# Side-chain edits to a minibinder against glutamate-rich protein GrpB

The surface of glutamate-rich protein GrpB covered by the binder was assembled from helices, short stretches of strand and several loops. Arginines, lysines and acidic residues were interspersed there with glycines and small nonpolar patches. The binder, a 65-residue protein of three helices, was edited in rounds, each variant being made from and compared with the best design so far. All structures and effects on binding were computed, and none was measured experimentally.

Target sequence: MVGLERGTVELEPHRPEWRREYETEVERIRGVTGDDGLAFEHVGSTAIPGIVAKPIIDVLVVVEDASHAARLVPVLEEHGYEYRPNDGVPDRTFLAKGPRANRTHYLSLTETGSDCYRESVLFRDFLREHPSVAAEYDRLKRELADEHGDDRPTYTRKKEPFIRRVLERASDERNP

Starting binder sequence: HNMTPEEQLKEFLKYIAYLQIKLEEPYEVLKKELKKFLKNFPEYAEEFEERFKPFVYMIALFEMN

Co-folded model of the target and the binder:
């Protein structure tokens, strides 16, 4: 059991179905909250063609402020989400769908002015617009998964140099 | 060879990443572990505390990507 608790790196090739799963969940969220004015972004590696990703759909939910996010939490908890308070990212309200061993969706309720929103969108957009960089990231993730397949925390840490370089380049392109 | 305070902090942060990612512990638990760790490094406590929050944020961001 100890080996199962360390966390494995489980990557899948990009699947077009991930976009449809994102869209389906957005419609479900609109339905259960009754808030047709919410805006959403598909982020994370499942939003980027050509790269491997954990099969977990990352969704940004655009809210007006923290009070708006707080009002959504009880509704989302009634519909399969677990609220994860104080998850270490101060500018989001975070929820996860599915059992801890098999999460299916992550929601980040955040404002467009937040670092969480900005960095998630910048990373996604840059890799979508630069397929050769996306291919480089795909190779890196596969290599790290081969080396650290039974050590998900180390896999995650070792992505840092690449992710920081992408965010720096994306920021420079936006402000030349 | 005895580890330097910096080397000990790096090993501690690997443990924090484990708690955060594998066990999905909330920040309060991670902060409690930091306070225990810093009892051995009172001279560095302010510096290490300032580096801790960005580390936790970095790990959360990198898990998304």
């Amino acid at each position: 059991m100890v080996g199962l608790e360390r966390g494995t790196v489980e990557l899948e090739p990009h699947r077009p179905e991930w976009r449809r799963e994102y869209e389906t969940e957005v419609e479900r969220i609109r339905g259960v909250t009754g808030d047709d004015g919410l805006a959403f972004e598909h982020v994370g590696s499942t939003a980027i063609p050509g790269i491997v990703a954990k099969p977990i759909i990352d969704v940004l939910v655009v809210v007006e402020d923290a009070s708006h996010a707080a009002r959504l939490v009880p509704v989302l908890e009634e519909h399969g989400y677990e609220y994860r308070p104080n998850d270490g990212v101060p500018d989001r309200t975070f929820l996860a769908k599915g059992p801890r061993a098999n999460r299916t969706h992550y929601l980040s309720l955040t404002e467009t002015g937040s670092d969480c929103y900005r960095e998630s969108v910048l990373f996604r957009d840059f890799l979508r617009e630069h397929p050769s960089v996306a291919a480089e990231y795909d190779r890196l993730k596969r290599e790290l998964a081969d080396e650290h397949g039974d050590d998900r925390p180390t896999y995650t840490r070792k992505k840092e140099p690449f992710i920081r370089r992408v965010l720096e380049r994306a920021s420079d392109e936006r402000n030349p | 060879h005895n580890m330097t305070p910096e080397e000990q902090l790096k090993e501690f942060l690997k443990y924090i990443a484990y708690l955060q990612i594998k066990l999905e512990e909330p920040y309060e638990v991670l902060k409690k572990e930091l306070k225990k760790f810093l009892k051995n490094f009172p001279e560095y406590a302010e510096e290490f505390e300032e580096r801790f929050k960005p580390f936790v944020y970095m790990i959360a961001l990198f898990e998304m990507n």

## Round 1: Tyr27Ser

Tyr27, in the binder's second helix, lay against target Asn86 and Gly88 and shared a backbone hydrogen bond with Asn86. Relative to the starting design, Tyr27Ser weakened the predicted association and was discarded. The variant could not be placed reliably on the target. Serine can make the same backbone bond, so the missing ring was the likelier cause.

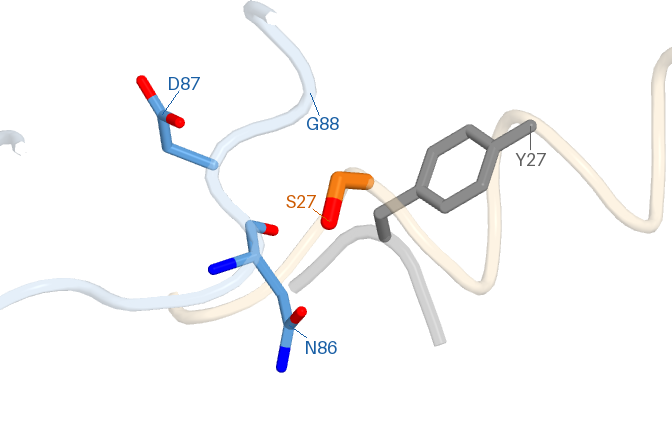
Tyr27Ser beside target Asn86, Asp87 and Gly88, with the old side chain gray, the new one orange and target residues blue. Only one of the repeated predictions is pictured each time, with dashes for its possible hydrogen bonds; some don't hold up in repeat predictions, and the text doesn't count them.

## Round 2: Ile21Phe and Glu63Gln

Ile21, in the binder's first helix, rested on target Arg152, Pro153 and Thr156. Glu63, in its third, formed salt bridges with target Lys54 and Arg152 and a hydrogen bond with Thr156. Modeling suggested that, upon Ile21Phe and Glu63Gln, the binder lost affinity, and neither edit was kept. No dependable pose emerged, and the effects of added bulk and lost charge could not be separated.

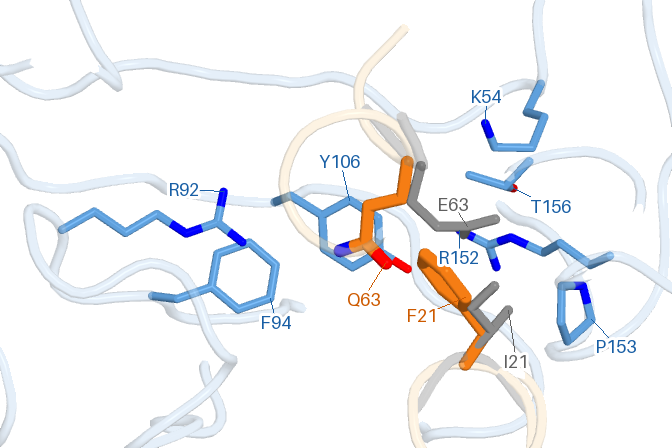
Ile21Phe and Glu63Gln among target residues including Lys54, Arg152, Pro153 and Thr156.

## Round 3: Phe55Asp and Val56His

In the binder's third helix, Phe55 grazed target Arg157 and Val56 sat against target Gly88. The predicted strength of the interaction was about the same for the Phe55Asp and Val56His variant, which was not retained. Neither new residue held a steady contact, and the binder lay differently on the target, so the result said little about tolerance in the original arrangement.

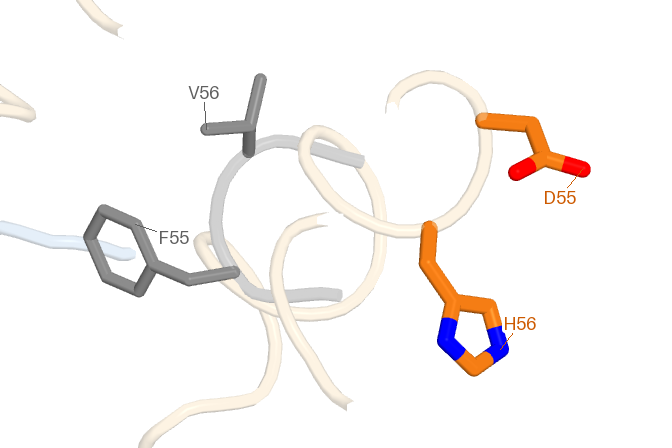
Phe55Asp and Val56His, with the old binder laid onto the new pose.

## Round 4: Lys22Asp

Lys22, in the binder's first helix, contacted target Gly7. With Lys22Asp swapped in, the design was predicted to be a weaker binder and was dropped. Its placement was uncertain. Aspartate is short, negatively charged and a poor helix former, and any of these properties may have mattered.

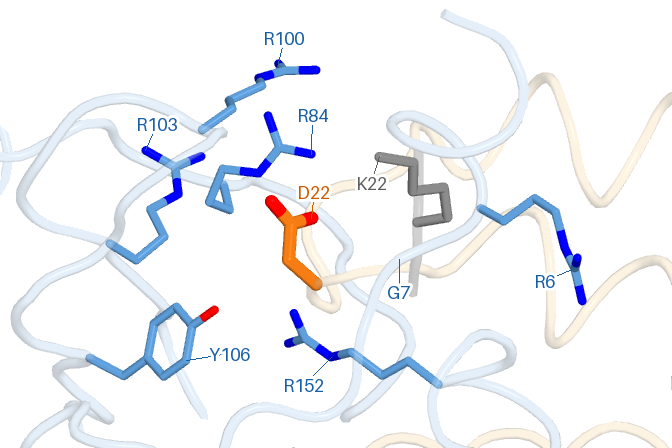
Lys22Asp laid onto the earlier pose, with target residues including Arg6, Gly7 and Arg152.

## Round 5: Val56Phe

Val56Phe enlarged the binder side chain facing target Gly88. Once this edit was made, the binder was expected to hold the target more loosely, so valine stayed. The model settled on no clear arrangement. A residue lying against glycine approaches the backbone closely, which may have left too little room for a ring.

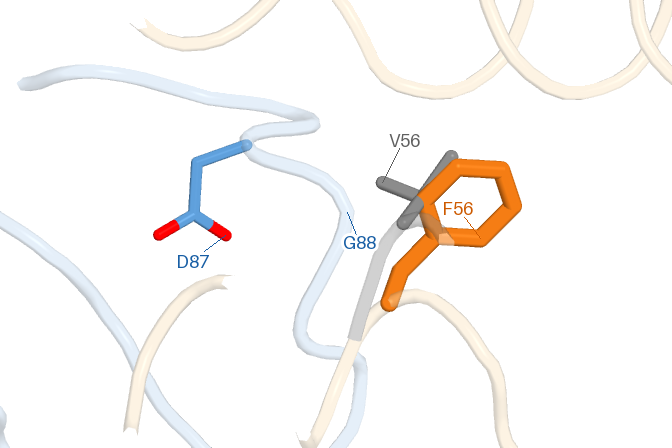
Val56Phe beside target Asp87 and Gly88.

## Round 6: Ile21Ser

Ile21Ser put a small polar residue where the binder met target Arg152, Pro153 and Thr156. The edit weakened predicted binding and was rejected. No trustworthy contacts could be assigned, but serine probably offered too little nonpolar surface to cover the proline ring and its neighbors.

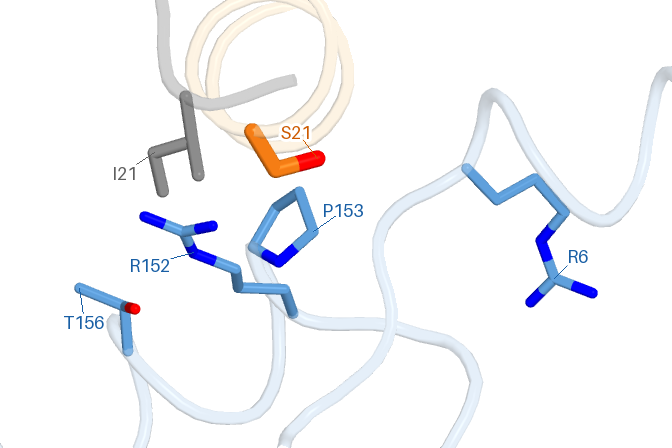
Ile21Ser laid onto the earlier pose, with target Arg6, Arg152, Pro153 and Thr156.

## Round 7: Ala17Leu

Ala17, in the binder's first helix, only brushed target Pro153 and Arg157. Relative to the best design so far, Ala17Leu scarcely altered the computed association and was not kept. Leucine reached Arg157 and binder Tyr57 gained target Pro90, but binder Lys14 left Arg157 and binder Glu24 lost its salt bridge to target Arg100. Gains and losses may have canceled.

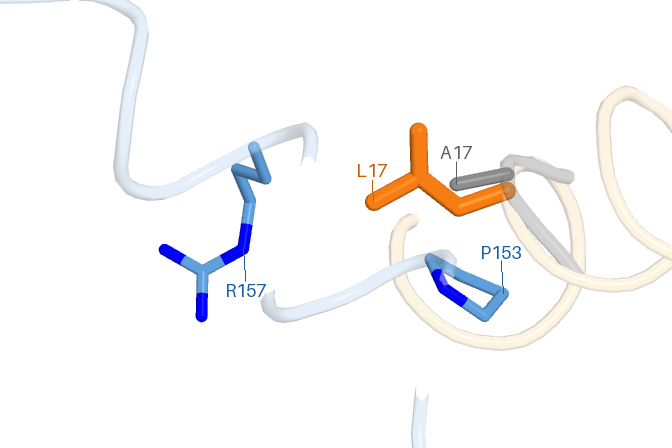
Ala17Leu beside target Pro153 and Arg157.

## Round 8: Val56Gly

Val56Gly removed the binder side chain that met target Gly88. Modeling suggested a loss of affinity, and the starting design again stood. The bound position was poorly defined. Glycine both withdraws nonpolar surface and loosens a helix; taken with Val56Phe, this suggested that a medium-sized residue suited the original pose.

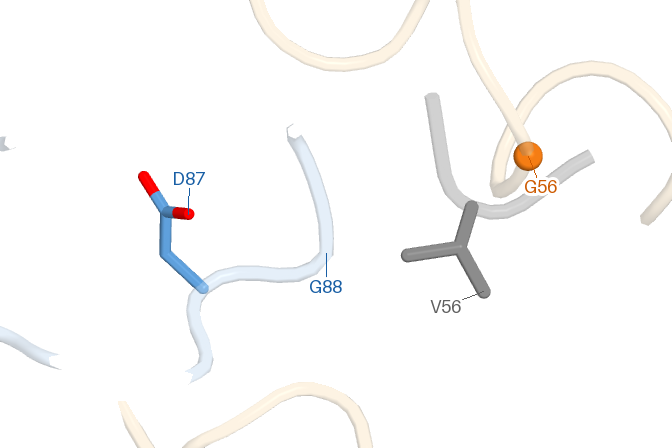
Val56Gly beside target Asp87 and Gly88.

## Round 9: Phe62Ala

Phe62, late in the binder's third helix, leaned on target Glu160 and Ile163, with its backbone hydrogen-bonded to Lys159. The predicted interaction benefited greatly from Phe62Ala, and this variant became the best design so far.

Alanine preserved the backbone bond and touched target Thr156, while binder Leu61 took over the contact with Ile163. The ring had plausibly crowded this target helix, and removing it may have let the two helices fit together better. A large side chain can make contacts and still be a liability.

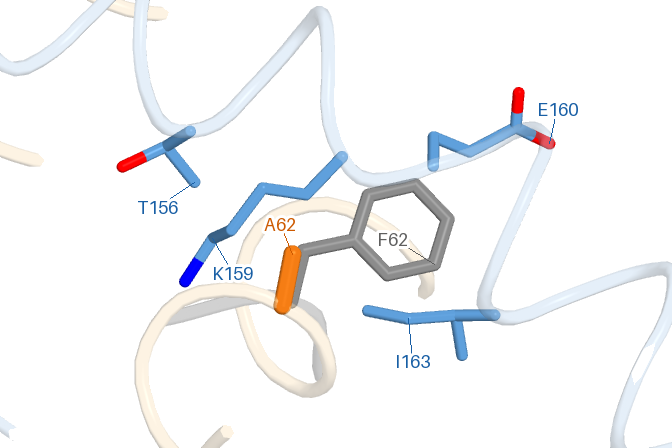
Phe62Ala beside target Thr156, Lys159, Glu160 and Ile163.

## Round 10: Glu28Gln

Glu28, in the binder's second helix, formed a hydrogen bond with target Asn86. With Glu28Gln swapped in, the variant was predicted to bind much like its parent and was set aside. Glutamine merely skimmed Asn86, suggesting that the hydrogen bond had contributed little.

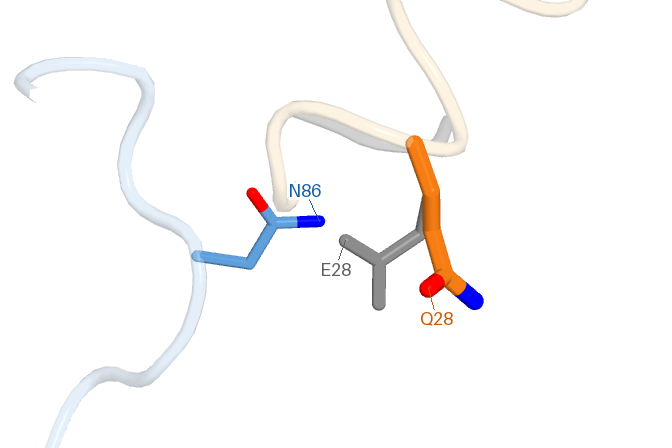
Glu28Gln beside target Asn86.

## Round 11: Ile21Phe

Ile21Phe, now made alone, replaced the binder isoleucine resting on target Arg152, Pro153 and Thr156. The resulting binder was expected to hold the target far more loosely, and the edit was discarded. No convincing pose was obtained. Since serine had also fared worse, the patch appeared to need a nonpolar residue of limited size.

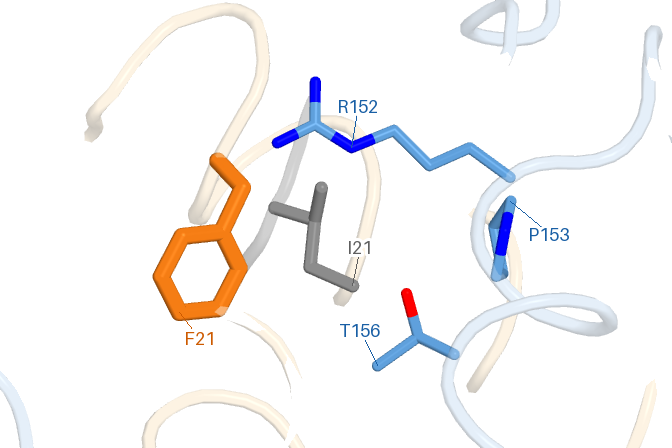
Ile21Phe beside target Arg152, Pro153 and Thr156.

## Round 12: Pro54Glu

Pro54, in the binder's third helix, had no persistent contact with the target. Pro54Glu strengthened predicted binding and was carried forward with Phe62Ala. The glutamate formed a salt bridge with target Arg164. Elsewhere, binder Tyr27 gained contact with target Asp87 and lost its backbone bond to Asn86. The new charge pair was the likely benefit, although removing proline may also have steadied the helix.

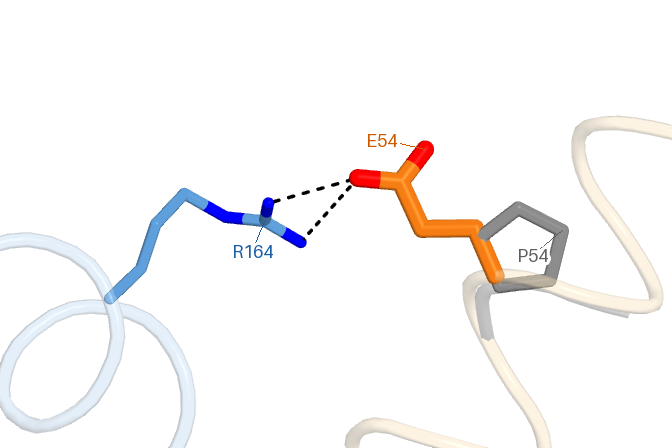
Pro54Glu beside target Arg164.

## Round 13: Val56Ala and Ile59Trp

Binder Val56 touched target Gly88, while Ile59, a turn further along the helix, lay on target Thr156 and Arg157. Relative to the best design so far, Val56Ala with Ile59Trp greatly weakened the modeled association, and both were rejected.

Alanine still reached Gly88, and tryptophan added target Pro153 to the isoleucine's contacts. However, binder Ala17 lost target Arg157 and binder Ile21 lost target Thr156. The indole may have wedged the first helix away, though the smaller residue at position 56 could have shared the blame.

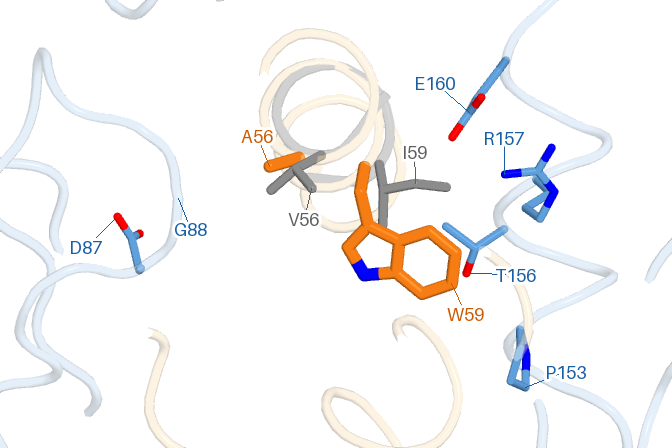
Val56Ala and Ile59Trp among target residues including Gly88, Pro153, Thr156 and Arg157.

## Round 14: Ile21Val and Lys22Gln

Binder Ile21 covered target Arg152, Pro153 and Thr156, its backbone bonded to Arg6, and binder Lys22 touched target Gly7. Modeling suggested that, upon Ile21Val and Lys22Gln, the binder gained affinity, and both edits were kept.

Valine covered the same patch, with its backbone now bonded to Arg152. Glutamine lay against target Glu5, Arg6 and Pro153 and hydrogen-bonded to the Gly7 backbone. Binder Tyr18 gained target Arg6 and Pro153, and binder Tyr27 regained its bond to target Asn86, whereas binder Ala17 and Glu24 lost their packing against target Arg157 and Arg6, respectively. The pair may have seated the first helix more snugly, but neither edit could be credited alone.

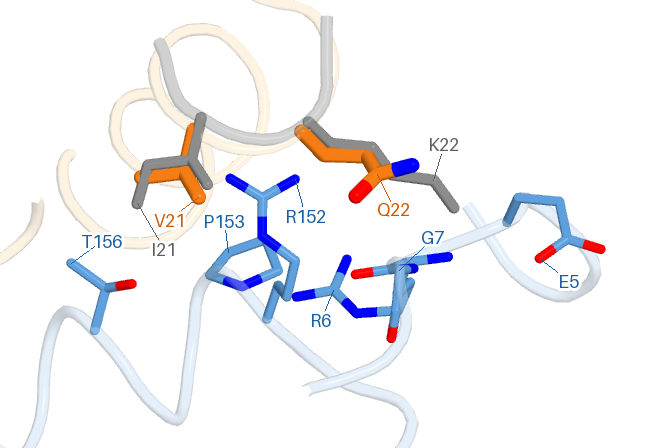
Ile21Val and Lys22Gln beside target Glu5, Arg6, Gly7, Arg152, Pro153 and Thr156.

## Round 15: Gln22Ala and Met58Glu

Binder Gln22 spanned the target's Glu5–Gly7 loop and Pro153, and Met58, in the binder's third helix, lay along target Glu160, Ile163 and Arg164. The predicted interaction was largely unaffected by Gln22Ala with Met58Glu, and the pair was not adopted.

Alanine retained Pro153 and made a backbone bond with target Arg6. Glu58 formed a salt bridge with Arg164 but sat near the like-charged Glu160. Binder Glu24 gained a salt bridge to Arg6, while binder Tyr18 lost that arginine and binder Val21 lost its bond to target Arg152. These changes may have offset one another.

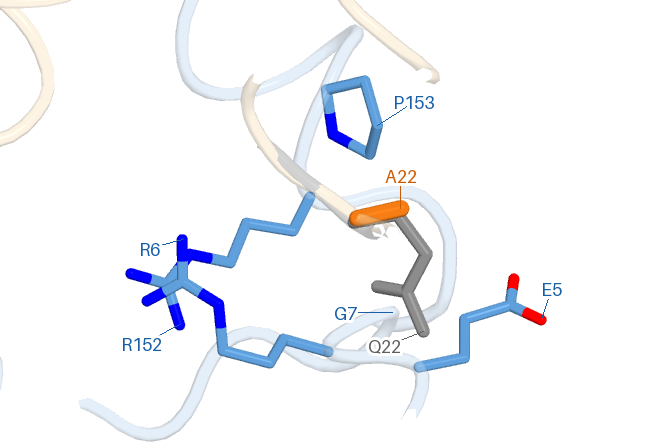
Gln22Ala beside target Glu5, Arg6, Gly7, Arg152 and Pro153.

## Round 16: Glu28Ser

Binder Glu28 by now made only glancing contact with target Asn86. Swapping in Glu28Ser left predicted binding about level with the best design so far, and glutamate was retained. Serine found no lasting partner, although the backbone of binder Leu23 gained a hydrogen bond to target Arg100. As with glutamine, the position seemed peripheral.

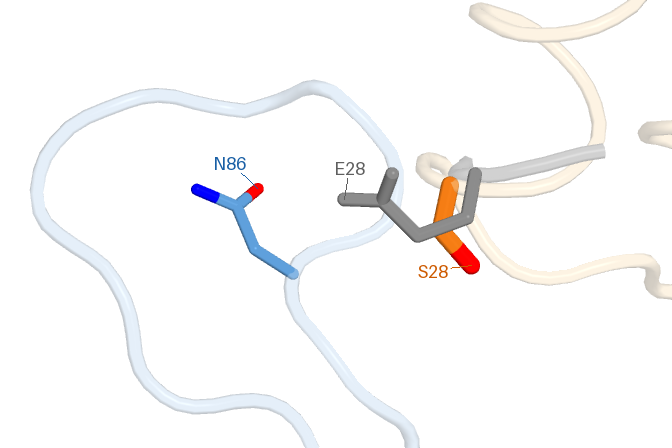
Glu28Ser beside target Asn86.

## Round 17: Tyr57Asp and Glu63Pro

Tyr57, in the binder's third helix, contacted target Val89 and hydrogen-bonded to Glu119 and the Asp115 backbone. Binder Glu63 engaged target Lys54, Arg152 and Thr156. Once Tyr57Asp and Glu63Pro were introduced, the binder was predicted to bind far more loosely, and both were discarded.

The binder shifted to another pose, where aspartate had no stable partner and proline only grazed target Tyr83 and Pro85. Aspartate may have been repelled by the acidic patch, and proline may have distorted the helix end, but their shares were unresolved.

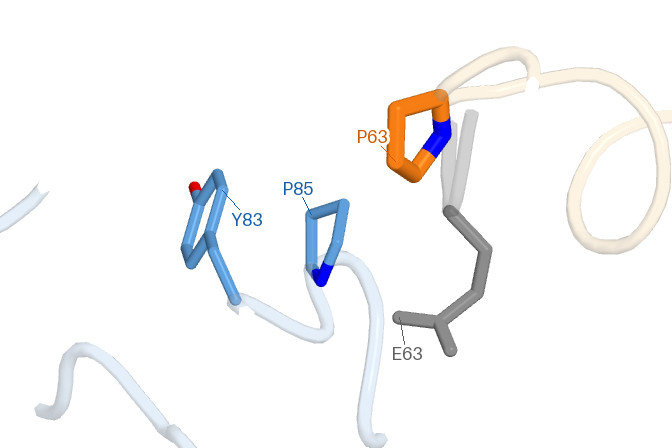
Glu63Pro near target Tyr83 and Pro85, with the old binder laid onto the new pose.

## Round 18: Glu63Asn

Binder Glu63 formed salt bridges with target Lys54 and Arg152 and a hydrogen bond with Thr156. Glu63Asn left predicted binding essentially unchanged and was not kept. Asparagine held Lys54 through both backbone and side chain, while binder Gln22 and Leu23 gained hydrogen bonds to target Arg152 and Arg100, respectively. Neutral hydrogen bonds apparently compensated for the lost charge.

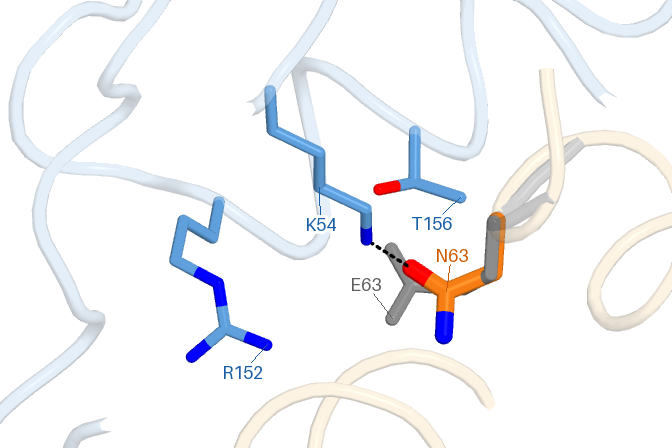
Glu63Asn beside target Lys54, Arg152 and Thr156.

## The final design and the target's preferences

The best design overall came from round 14 and carried Ile21Val, Lys22Gln, Pro54Glu and Phe62Ala. It was predicted to bind far better than the starting design, and its interface was modeled with confidence.

Final binder sequence: HNMTPEEQLKEFLKYIAYLQVQLEEPYEVLKKELKKFLKNFPEYAEEFEERFKEFVYMIALAEMN

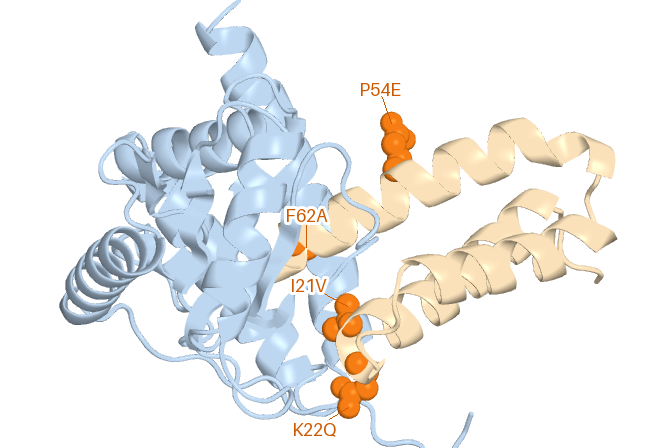
The final complex, with the target pale blue, the binder pale orange and side chains that differ from the start as orange spheres.

Along the target helix bearing Arg152 to Arg164, the predictions favored compact nonpolar binder residues: alanine at 62 and valine or isoleucine at 21, with valine tested only alongside glutamine at 22. They also favored glutamate at 54, within reach of target Arg164. Against the target's Asn86–Gly88 loop, tyrosine at binder position 27 and valine at 56 were preferred to every single replacement tried.

Binder Tyr57 and Ile59 appeared worth preserving, though each was changed only in a pair. Position 63 accepted either glutamate or asparagine as a partner for target Lys54, and positions 17 and 28 tolerated the edits made. Binder Glu24, paired with target Arg100 and Arg103, also carried the modeled interface, as did binder Tyr18, Met64 and Asn65, but none of these was varied.

The predictions disfavored phenylalanine at binder positions 21, 56 and 62, serine at 21 or 27, glycine at 56 and aspartate at 22. On the weaker evidence of paired edits, they also argued against alanine at 56 with tryptophan at 59, and aspartate at 57 with proline at 63.